Scientist: The target is a zinc-ribbon domain containing protein from Streptomyces: MPLFKRDWSRTPLGPMSGSPDCDDCGGDYENYAAKDEVWYGLARARSNTVLCIPCLEKRIGRRLTAADLKPEATANDPHSTQFRHTDVFRDRARGWQYKPY

The starting design is a 92-residue minibinder: SISEEERKKLLEELLSKLEAKEEEYKDKGDIESEYQFAKEVVEILEKYIEIFKEKGASEDDLLFLQVLAQMVKDAPQMAFAAIKQLKKYIEQ

Modelled complex:
């Protein structure tokens, strides 16, 4: 069974959960990987920036879509069992397809 | 199998090395530096994954570390979050 489809709910910490807090609002964030042009370009973020989905959307000036997410990053799978996702993310990531390269 | 004392020592050593790398890169804001930072984080994580395998660490610890490494391989954006996830993991 592929690693990205393994059920992590039985690990000591459960699914990988968001912590640290969002840099813009202080709310919980979740793990995801936006494309470089979205993250570094539109959002003007850095690798040490943590943004929840609503704050990412405020920075980029529009609703996030699956096309904004790296297709090679398994953290973006809206049905992932190893990365906990919010309902907002699952809505934005509808239609996301894993494409490893 | 690894003792709890040795397990905690190795996890804390790993975290310390990653935090030192974080400090080394904190003032470098260009994308190339972000990717180099992520590469070095992955290298450190993979080294410790092998150490944990050799010492008979639990399947849960090995899978957790492997997930962290994969997060960072997928995107430099996730490197700092991965380090903070490790810190939370150790504190529990």
């Amino acid at each position: 069974m592929p690693l990205f489809k393994r059920d992590w709910s039985r690990t000591p910490l459960g699914p990988m959960s968001g912590s640290p807090d969002c840099d813009d609002c202080g709310g919980d964030y979740e793990n995801y990987a936006a494309k470089d042009e979205v993250w570094y370009g539109l959002a003007r973020a850095r690798s040490n920036t943590v943004l929840c989905i609503p704050c990412l959307e405020k920075r980029i000036g529009r609703r996030l879509t699956a096309a904004d997410l790296k297709p090679e990053a398994t953290a973006n799978d809206p049905h992932s069992t190893q990365f906990r996702h919010t309902d907002v993310f699952r809505d934005r990531a509808r239609g996301w397809q894993y494409k490893p390269y | 199998s690894i003792s709890e004392e040795e397990r905690k020592k190795l996890l804390e050593e790993l975290l310390s090395k990653l935090e030192a790398k974080e400090e080394e890169y904190k003032d470098k804001g260009d994308i190339e530096s972000e990717y180099q930072f992520a590469k070095e984080v992955v290298e450190i994580l993979e080294k410790y994954i092998e150490i944990f395998k050799e010492k008979g660490a639990s399947e849960d610890d090995l899978l957790f570390l492997q997930v962290l490494a994969q997060m960072v391989k997928d995107a430099p954006q996730m490197a700092f979050a991965a380090i903070k996830q490790l810190k939370k993991y150790i504190e529990q």

Where do they meet?

Colleague: All the structures and binding effects here are predicted by computation, and none is measured. The site is mostly loops. Binder helix 2 faces target Asp36, Tyr40, Arg46 and Ser47, while helix 3 covers a hydrophobic patch around target Trp8, Met16 and Phe83. Helix 4 runs past target Tyr29, Trp39 and Asn48.

Scientist: What does Tyr35Lys do in the first round?

Colleague: It underperforms the start in silico, so the start remains our reference. The helix 2 tyrosine rests against target Asp36 and hydrogen-bonds to it and to Lys70. Lysine finds no lasting partner despite the nearby acid, and the binder also loses bonds to target Arg46.

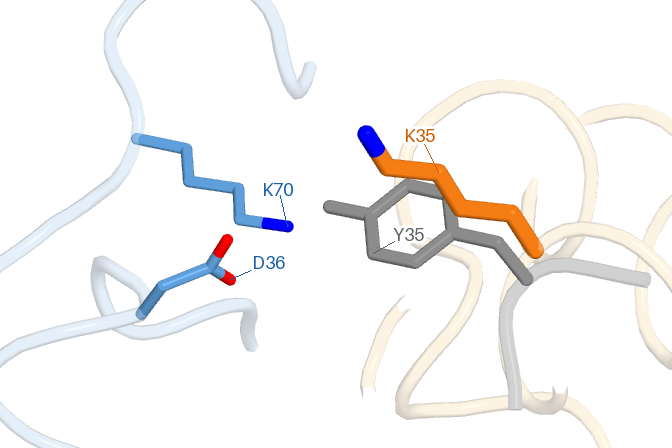
Tyr35Lys, with the old side chain in gray, the new one in orange, and target Asp36 and Lys70 in blue. Only one of the repeated predictions is pictured each time, with dashes for its possible hydrogen bonds; a bond that most other predictions lack is treated as absent in the text.

Scientist: And Val67Ile + Ala79Val?

Colleague: The pair outperforms the start in silico and becomes the reference. On helix 3, Val67 touches target Trp8, Met16, Gln82 and Phe83, whereas isoleucine settles against Trp8 and Leu13. Binder position 79, on helix 4, has no steady contact with either side chain. Isoleucine may fit the hydrophobic patch better, but neither change can be credited alone.

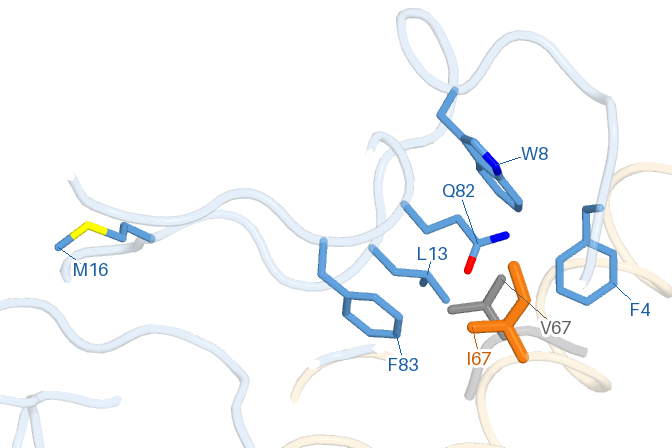
Val67Ile among target Trp8, Leu13, Met16, Gln82 and Phe83.

Scientist: What about Ile67Tyr?

Colleague: It underperforms in silico, so isoleucine stays. Tyrosine keeps target Trp8 but trades Leu13 for Phe83, and binder Phe37 and Met78 lose touch with target Ser47 and Ala33, respectively. The ring may be too bulky for the helices to sit as before.

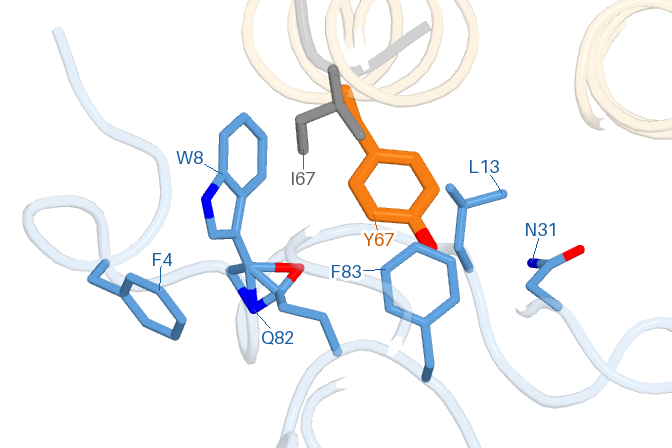
Ile67Tyr near target Trp8, Leu13 and Phe83.

Scientist: How does Gln77Asn fare?

Colleague: In silico it underperforms by a wide margin and is dropped. From helix 4, glutamine hydrogen-bonds to the backbone of target Tyr32 and Ala34 and lies against Ala33 and Trp39. Asparagine touches target Trp39 and Tyr40 but makes neither bond. Being a carbon shorter, it probably cannot deliver its amide to that backbone.

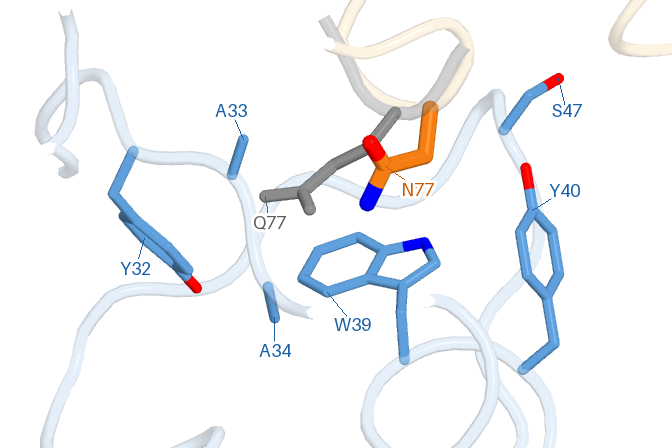
Gln77Asn with target Tyr32, Ala33, Ala34, Trp39 and Tyr40.

Scientist: And next door, Pro76Ser?

Colleague: This change outperforms the reference in silico and is carried forward. At the start of helix 4, serine keeps proline's backbone hydrogen bond to target Ser47 and adds a bond to Tyr40. Binder Gly80's eventual role aside, the immediate neighbors also respond.

Scientist: Which neighbors?

Colleague: Binder position 80 is phenylalanine in this design, and it gains a backbone bond with target Ser47, while binder Lys84 reaches target Val50. These gains may outweigh the losses, which include the bond from binder Tyr35 to target Lys70.

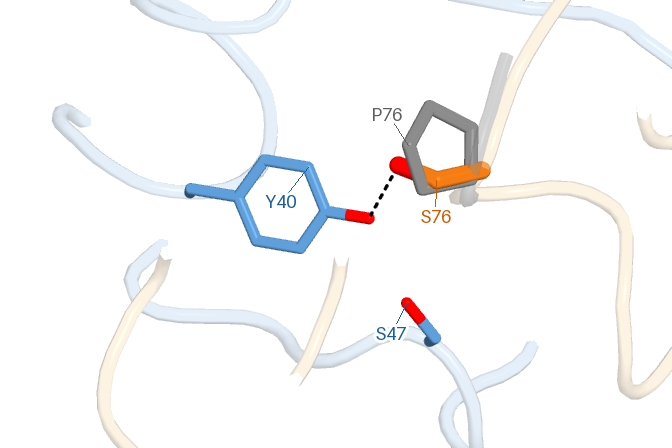
Pro76Ser beside target Tyr40 and Ser47.

Scientist: What happens with Phe80Gly?

Colleague: Glycine outperforms in silico, giving a new reference. The ring's contacts with target Asn48 and Val50 vanish, but the backbone bond with Ser47 survives. Binder Glu22 and Phe37 now reach target Asn48, and binder Glu34 gains a backbone bond to target Ser47 as binder Ser76 loses one. Removing the ring plausibly lets this target loop nestle between the binder's helices.

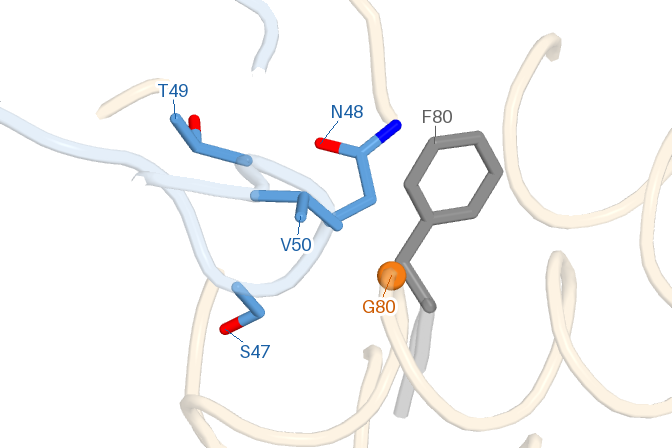
Phe80Gly by target Ser47, Asn48, Thr49 and Val50.

Scientist: How about Asp74Pro?

Colleague: It comes out about level in silico, and the reference stands. Aspartate, at the end of helix 3, touches target Ala73. Proline keeps that, adding contact with target Glu72 and a backbone bond to Lys70. However, binder Lys84 loses its bonds to target Asp21 and Asp23, which may cancel the gain.

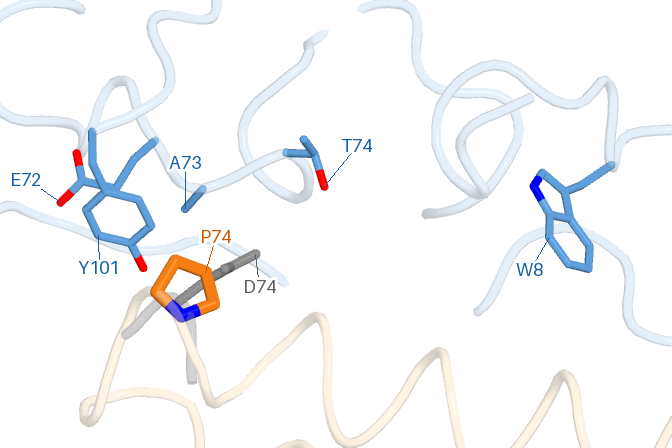
Asp74Pro near target Glu72, Ala73 and Thr74.

Scientist: What does Val79Gln + Gln85Phe do?

Colleague: The pair underperforms heavily in silico and is discarded. In the current reference, binder Val79 lies against target Ser47 and Asn48; glutamine adds a hydrogen bond to Ser47 but leaves Asn48. Further along helix 4, Gln85 touches target Met16 and hydrogen-bonds to Tyr29, while phenylalanine offers only nonpolar contact with Leu13, Pro20 and Tyr29. Either change, or both, could be responsible.

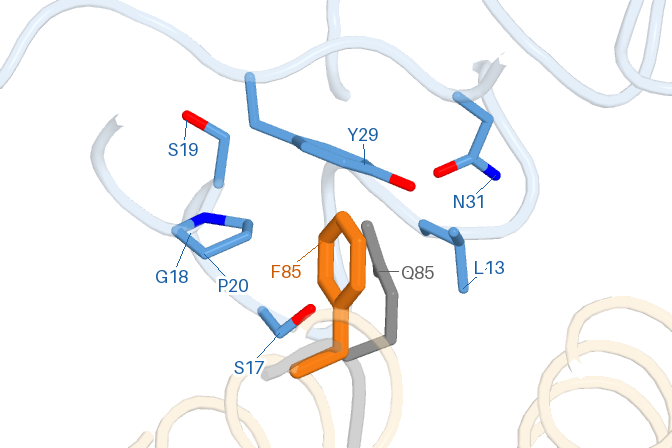
Gln85Phe with target Leu13, Pro20 and Tyr29.

Scientist: On helix 1, what about Lys26Leu?

Colleague: It roughly ties in silico, so lysine stays. Both residues hydrogen-bond to target Arg46 through their backbone, which needs no particular side chain.

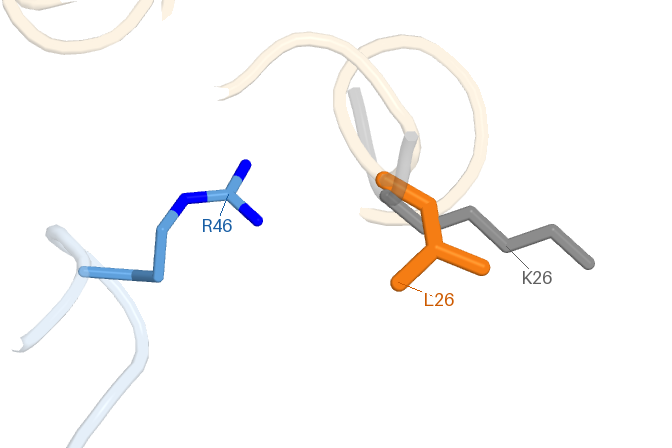
Lys26Leu beside target Arg46.

Scientist: And Lys26Ala?

Colleague: Again there is no real difference in silico, and the reference holds. The backbone bond to target Arg46 persists with only a methyl side chain, suggesting that lysine's length and charge contribute little.

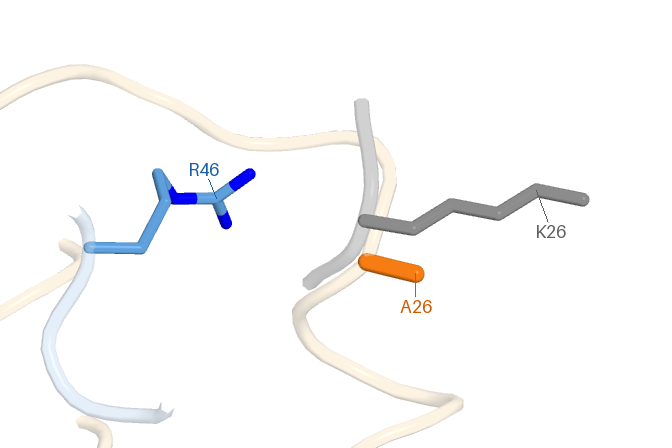
Lys26Ala next to target Arg46.

Scientist: What about Lys28Gln, in the following loop?

Colleague: It performs on a par with the reference in silico and is not kept. This position also holds target Arg46 through its backbone, before and after. Removing a positive charge near that arginine brings no evident benefit.

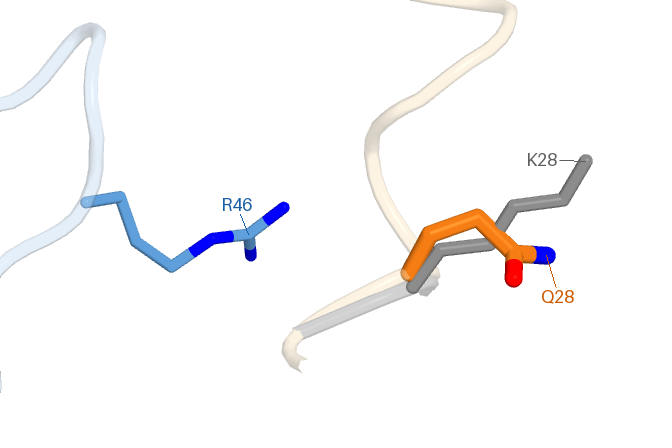
Lys28Gln with target Arg46.

Scientist: How does Ile31Trp compare?

Colleague: The round is about even in silico, so isoleucine remains. On helix 2 it leans on target Tyr40, and tryptophan extends that contact to Asp36 and Glu37. Other contacts come and go, and the wider coverage yields no predicted advantage.

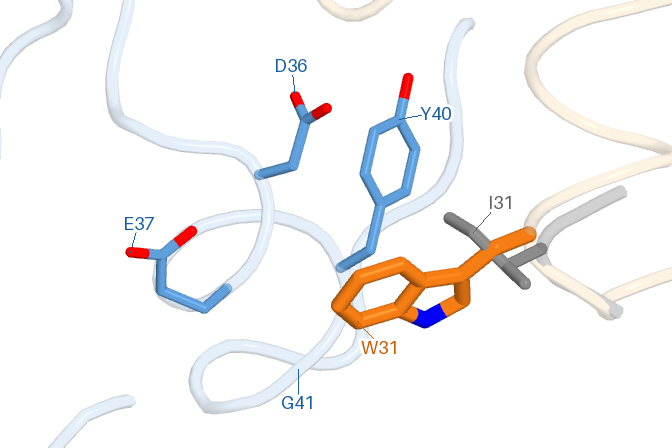
Ile31Trp near target Asp36, Glu37 and Tyr40.

Scientist: And Gln70Leu + Val79Asn?

Colleague: Together they underperform in silico, and neither is kept. Position 70, on binder helix 3, has no stable target contact either way. Binder Asn79, like glutamine earlier, gains a hydrogen bond to target Ser47 and loses contact with Asn48. That hints at a preference for valine over an amide, though both rounds include a second change.

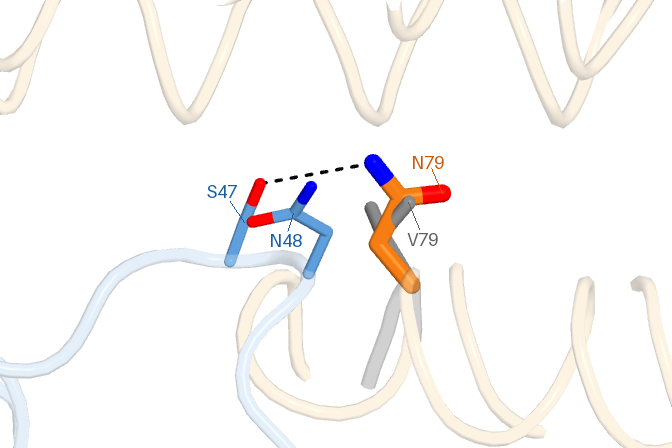
Val79Asn beside target Ser47 and Asn48.

Scientist: What does Glu34Asp do?

Colleague: It roughly matches the reference in silico, which keeps its glutamate. The shorter acid on helix 2 retains the salt bridge with target Arg46, the contact with Tyr40 and part of the hydrogen bonding to Ser47. Either length seems able to serve.

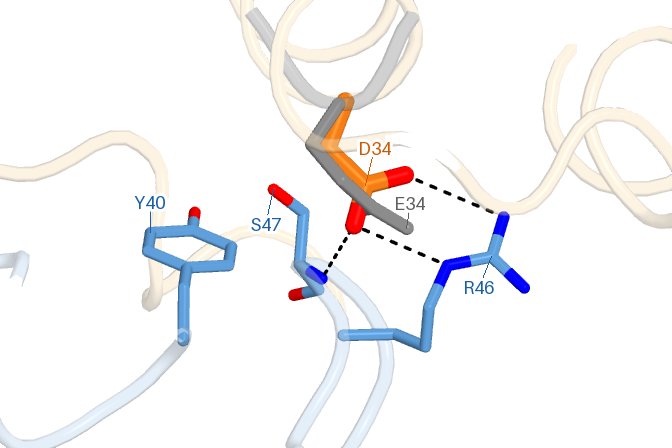
Glu34Asp with target Tyr40, Arg46 and Ser47.

Scientist: What about Lys26Tyr?

Colleague: Little changes in silico, and lysine is retained. Tyrosine makes the same backbone bond to target Arg46 as lysine, leucine and alanine, so an aromatic ring appears to add nothing here.

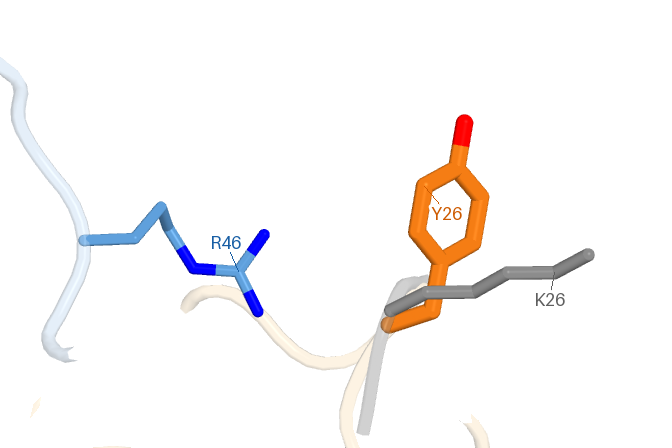
Lys26Tyr near target Arg46.

Scientist: And Met71Phe + Asp74Val, both on helix 3?

Colleague: They finish about level in silico and are not adopted. Methionine touches target Phe83, and phenylalanine also reaches Met16 and Asn31. Valine simply takes over aspartate's contact with target Ala73. The contacts do not explain why the added packing brings no gain.

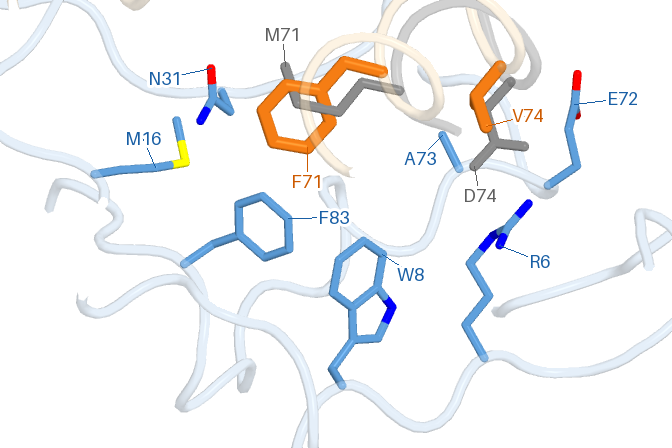
Met71Phe + Asp74Val among target Met16, Asn31, Ala73 and Phe83.

Scientist: How does Asp74His fare?

Colleague: It is a near tie in silico, leaving the reference in place. Histidine gives up the contact with target Ala73 and only grazes Lys70, Glu72 and Tyr101. This suggests that little depends on the side chain at binder position 74.

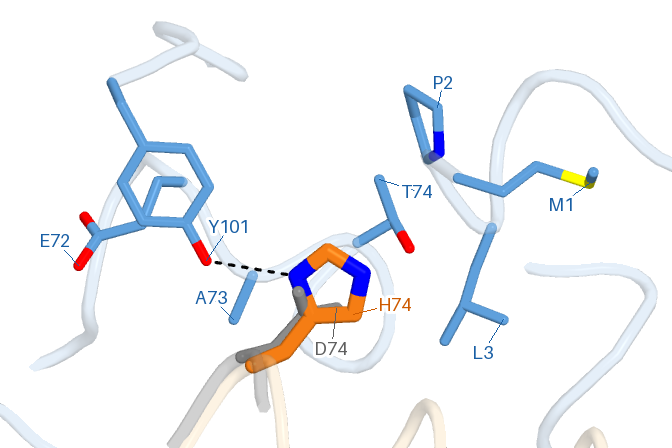
Asp74His by target Glu72, Ala73 and Tyr101.

Scientist: What happens with Tyr35Arg?

Colleague: Arginine keeps pace in silico without displacing tyrosine. It replaces the hydrogen bond and packing against target Asp36 with a salt bridge. Lysine, in the starting design, fails to hold that aspartate and underperforms, so engaging it probably matters more than carrying a positive charge.

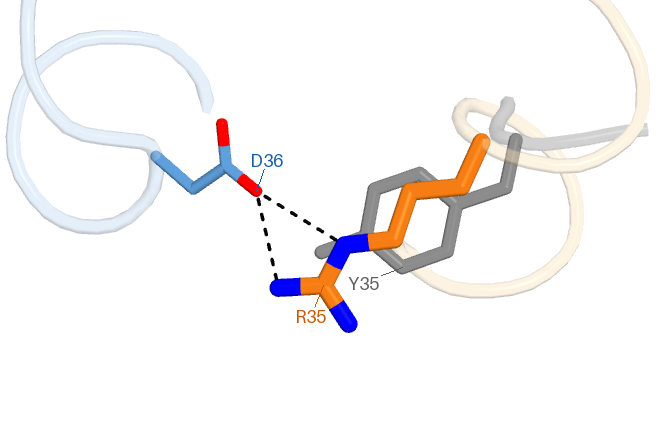
Tyr35Arg beside target Asp36.

Scientist: And Lys88His?

Colleague: The result is essentially unchanged in silico, so lysine stays. Near the end of helix 4, it hydrogen-bonds to the backbone of target Ser17, whereas histidine rests against Met16. One contact may compensate for the other.

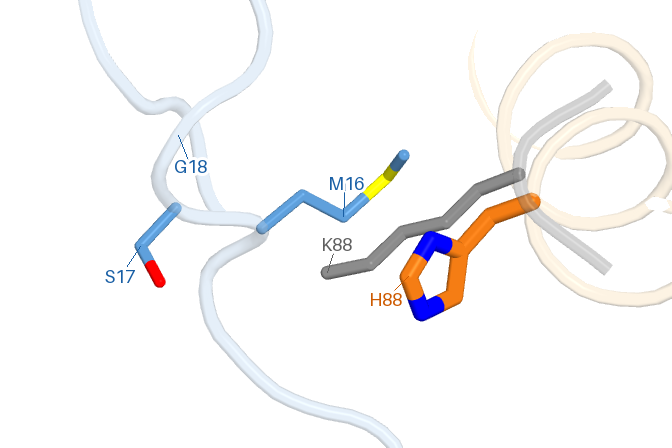
Lys88His with target Met16, Ser17 and Gly18.

Scientist: Which design comes out best overall?

Colleague: The one carrying Val67Ile + Pro76Ser + Ala79Val + Phe80Gly. It far outperforms the start in silico, and its interface is predicted with confidence.

Its sequence is: SISEEERKKLLEELLSKLEAKEEEYKDKGDIESEYQFAKEVVEILEKYIEIFKEKGASEDDLLFLQILAQMVKDASQMVGAAIKQLKKYIEQ

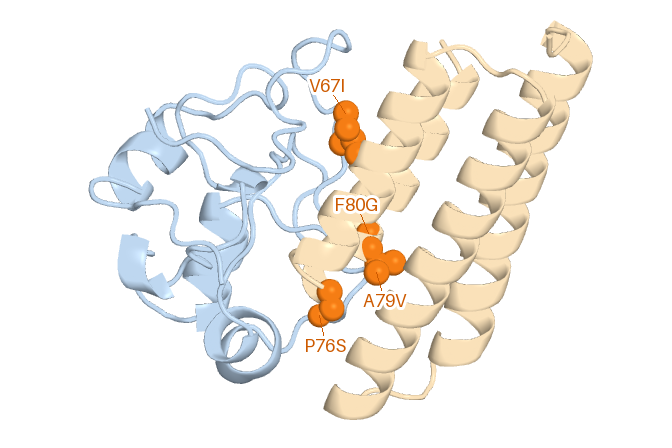
The whole final complex, with the target in pale blue, the binder in pale orange and the side chains that differ from the start as orange spheres.

Scientist: So what does this target want from a binder?

Colleague: The predictions favor glutamine at binder position 77, long enough to bond to the backbone of target Tyr32 and Ala34. They also favor a close fit around target Tyr40 and the loop from Arg46 to Asn48. The binder provides that with a serine hydroxyl at 76, glycine at 80, an acid of either length at 34 and perhaps valine at 79.

Binder position 35 does best with a side chain that holds target Asp36, such as tyrosine or arginine, and aliphatic isoleucine at 67 appears to suit target Trp8 and Leu13. Binder positions 26, 28, 31, 71, 74 and 88 tolerate the changes tried without benefiting.

In the binder, the predictions argue against asparagine at 77, lysine at 35, tyrosine at 67 and phenylalanine at 80. With less certainty, since those changes come in pairs, they also argue against an amide at 79 or trading Gln85's hydrogen bond for a phenylalanine ring.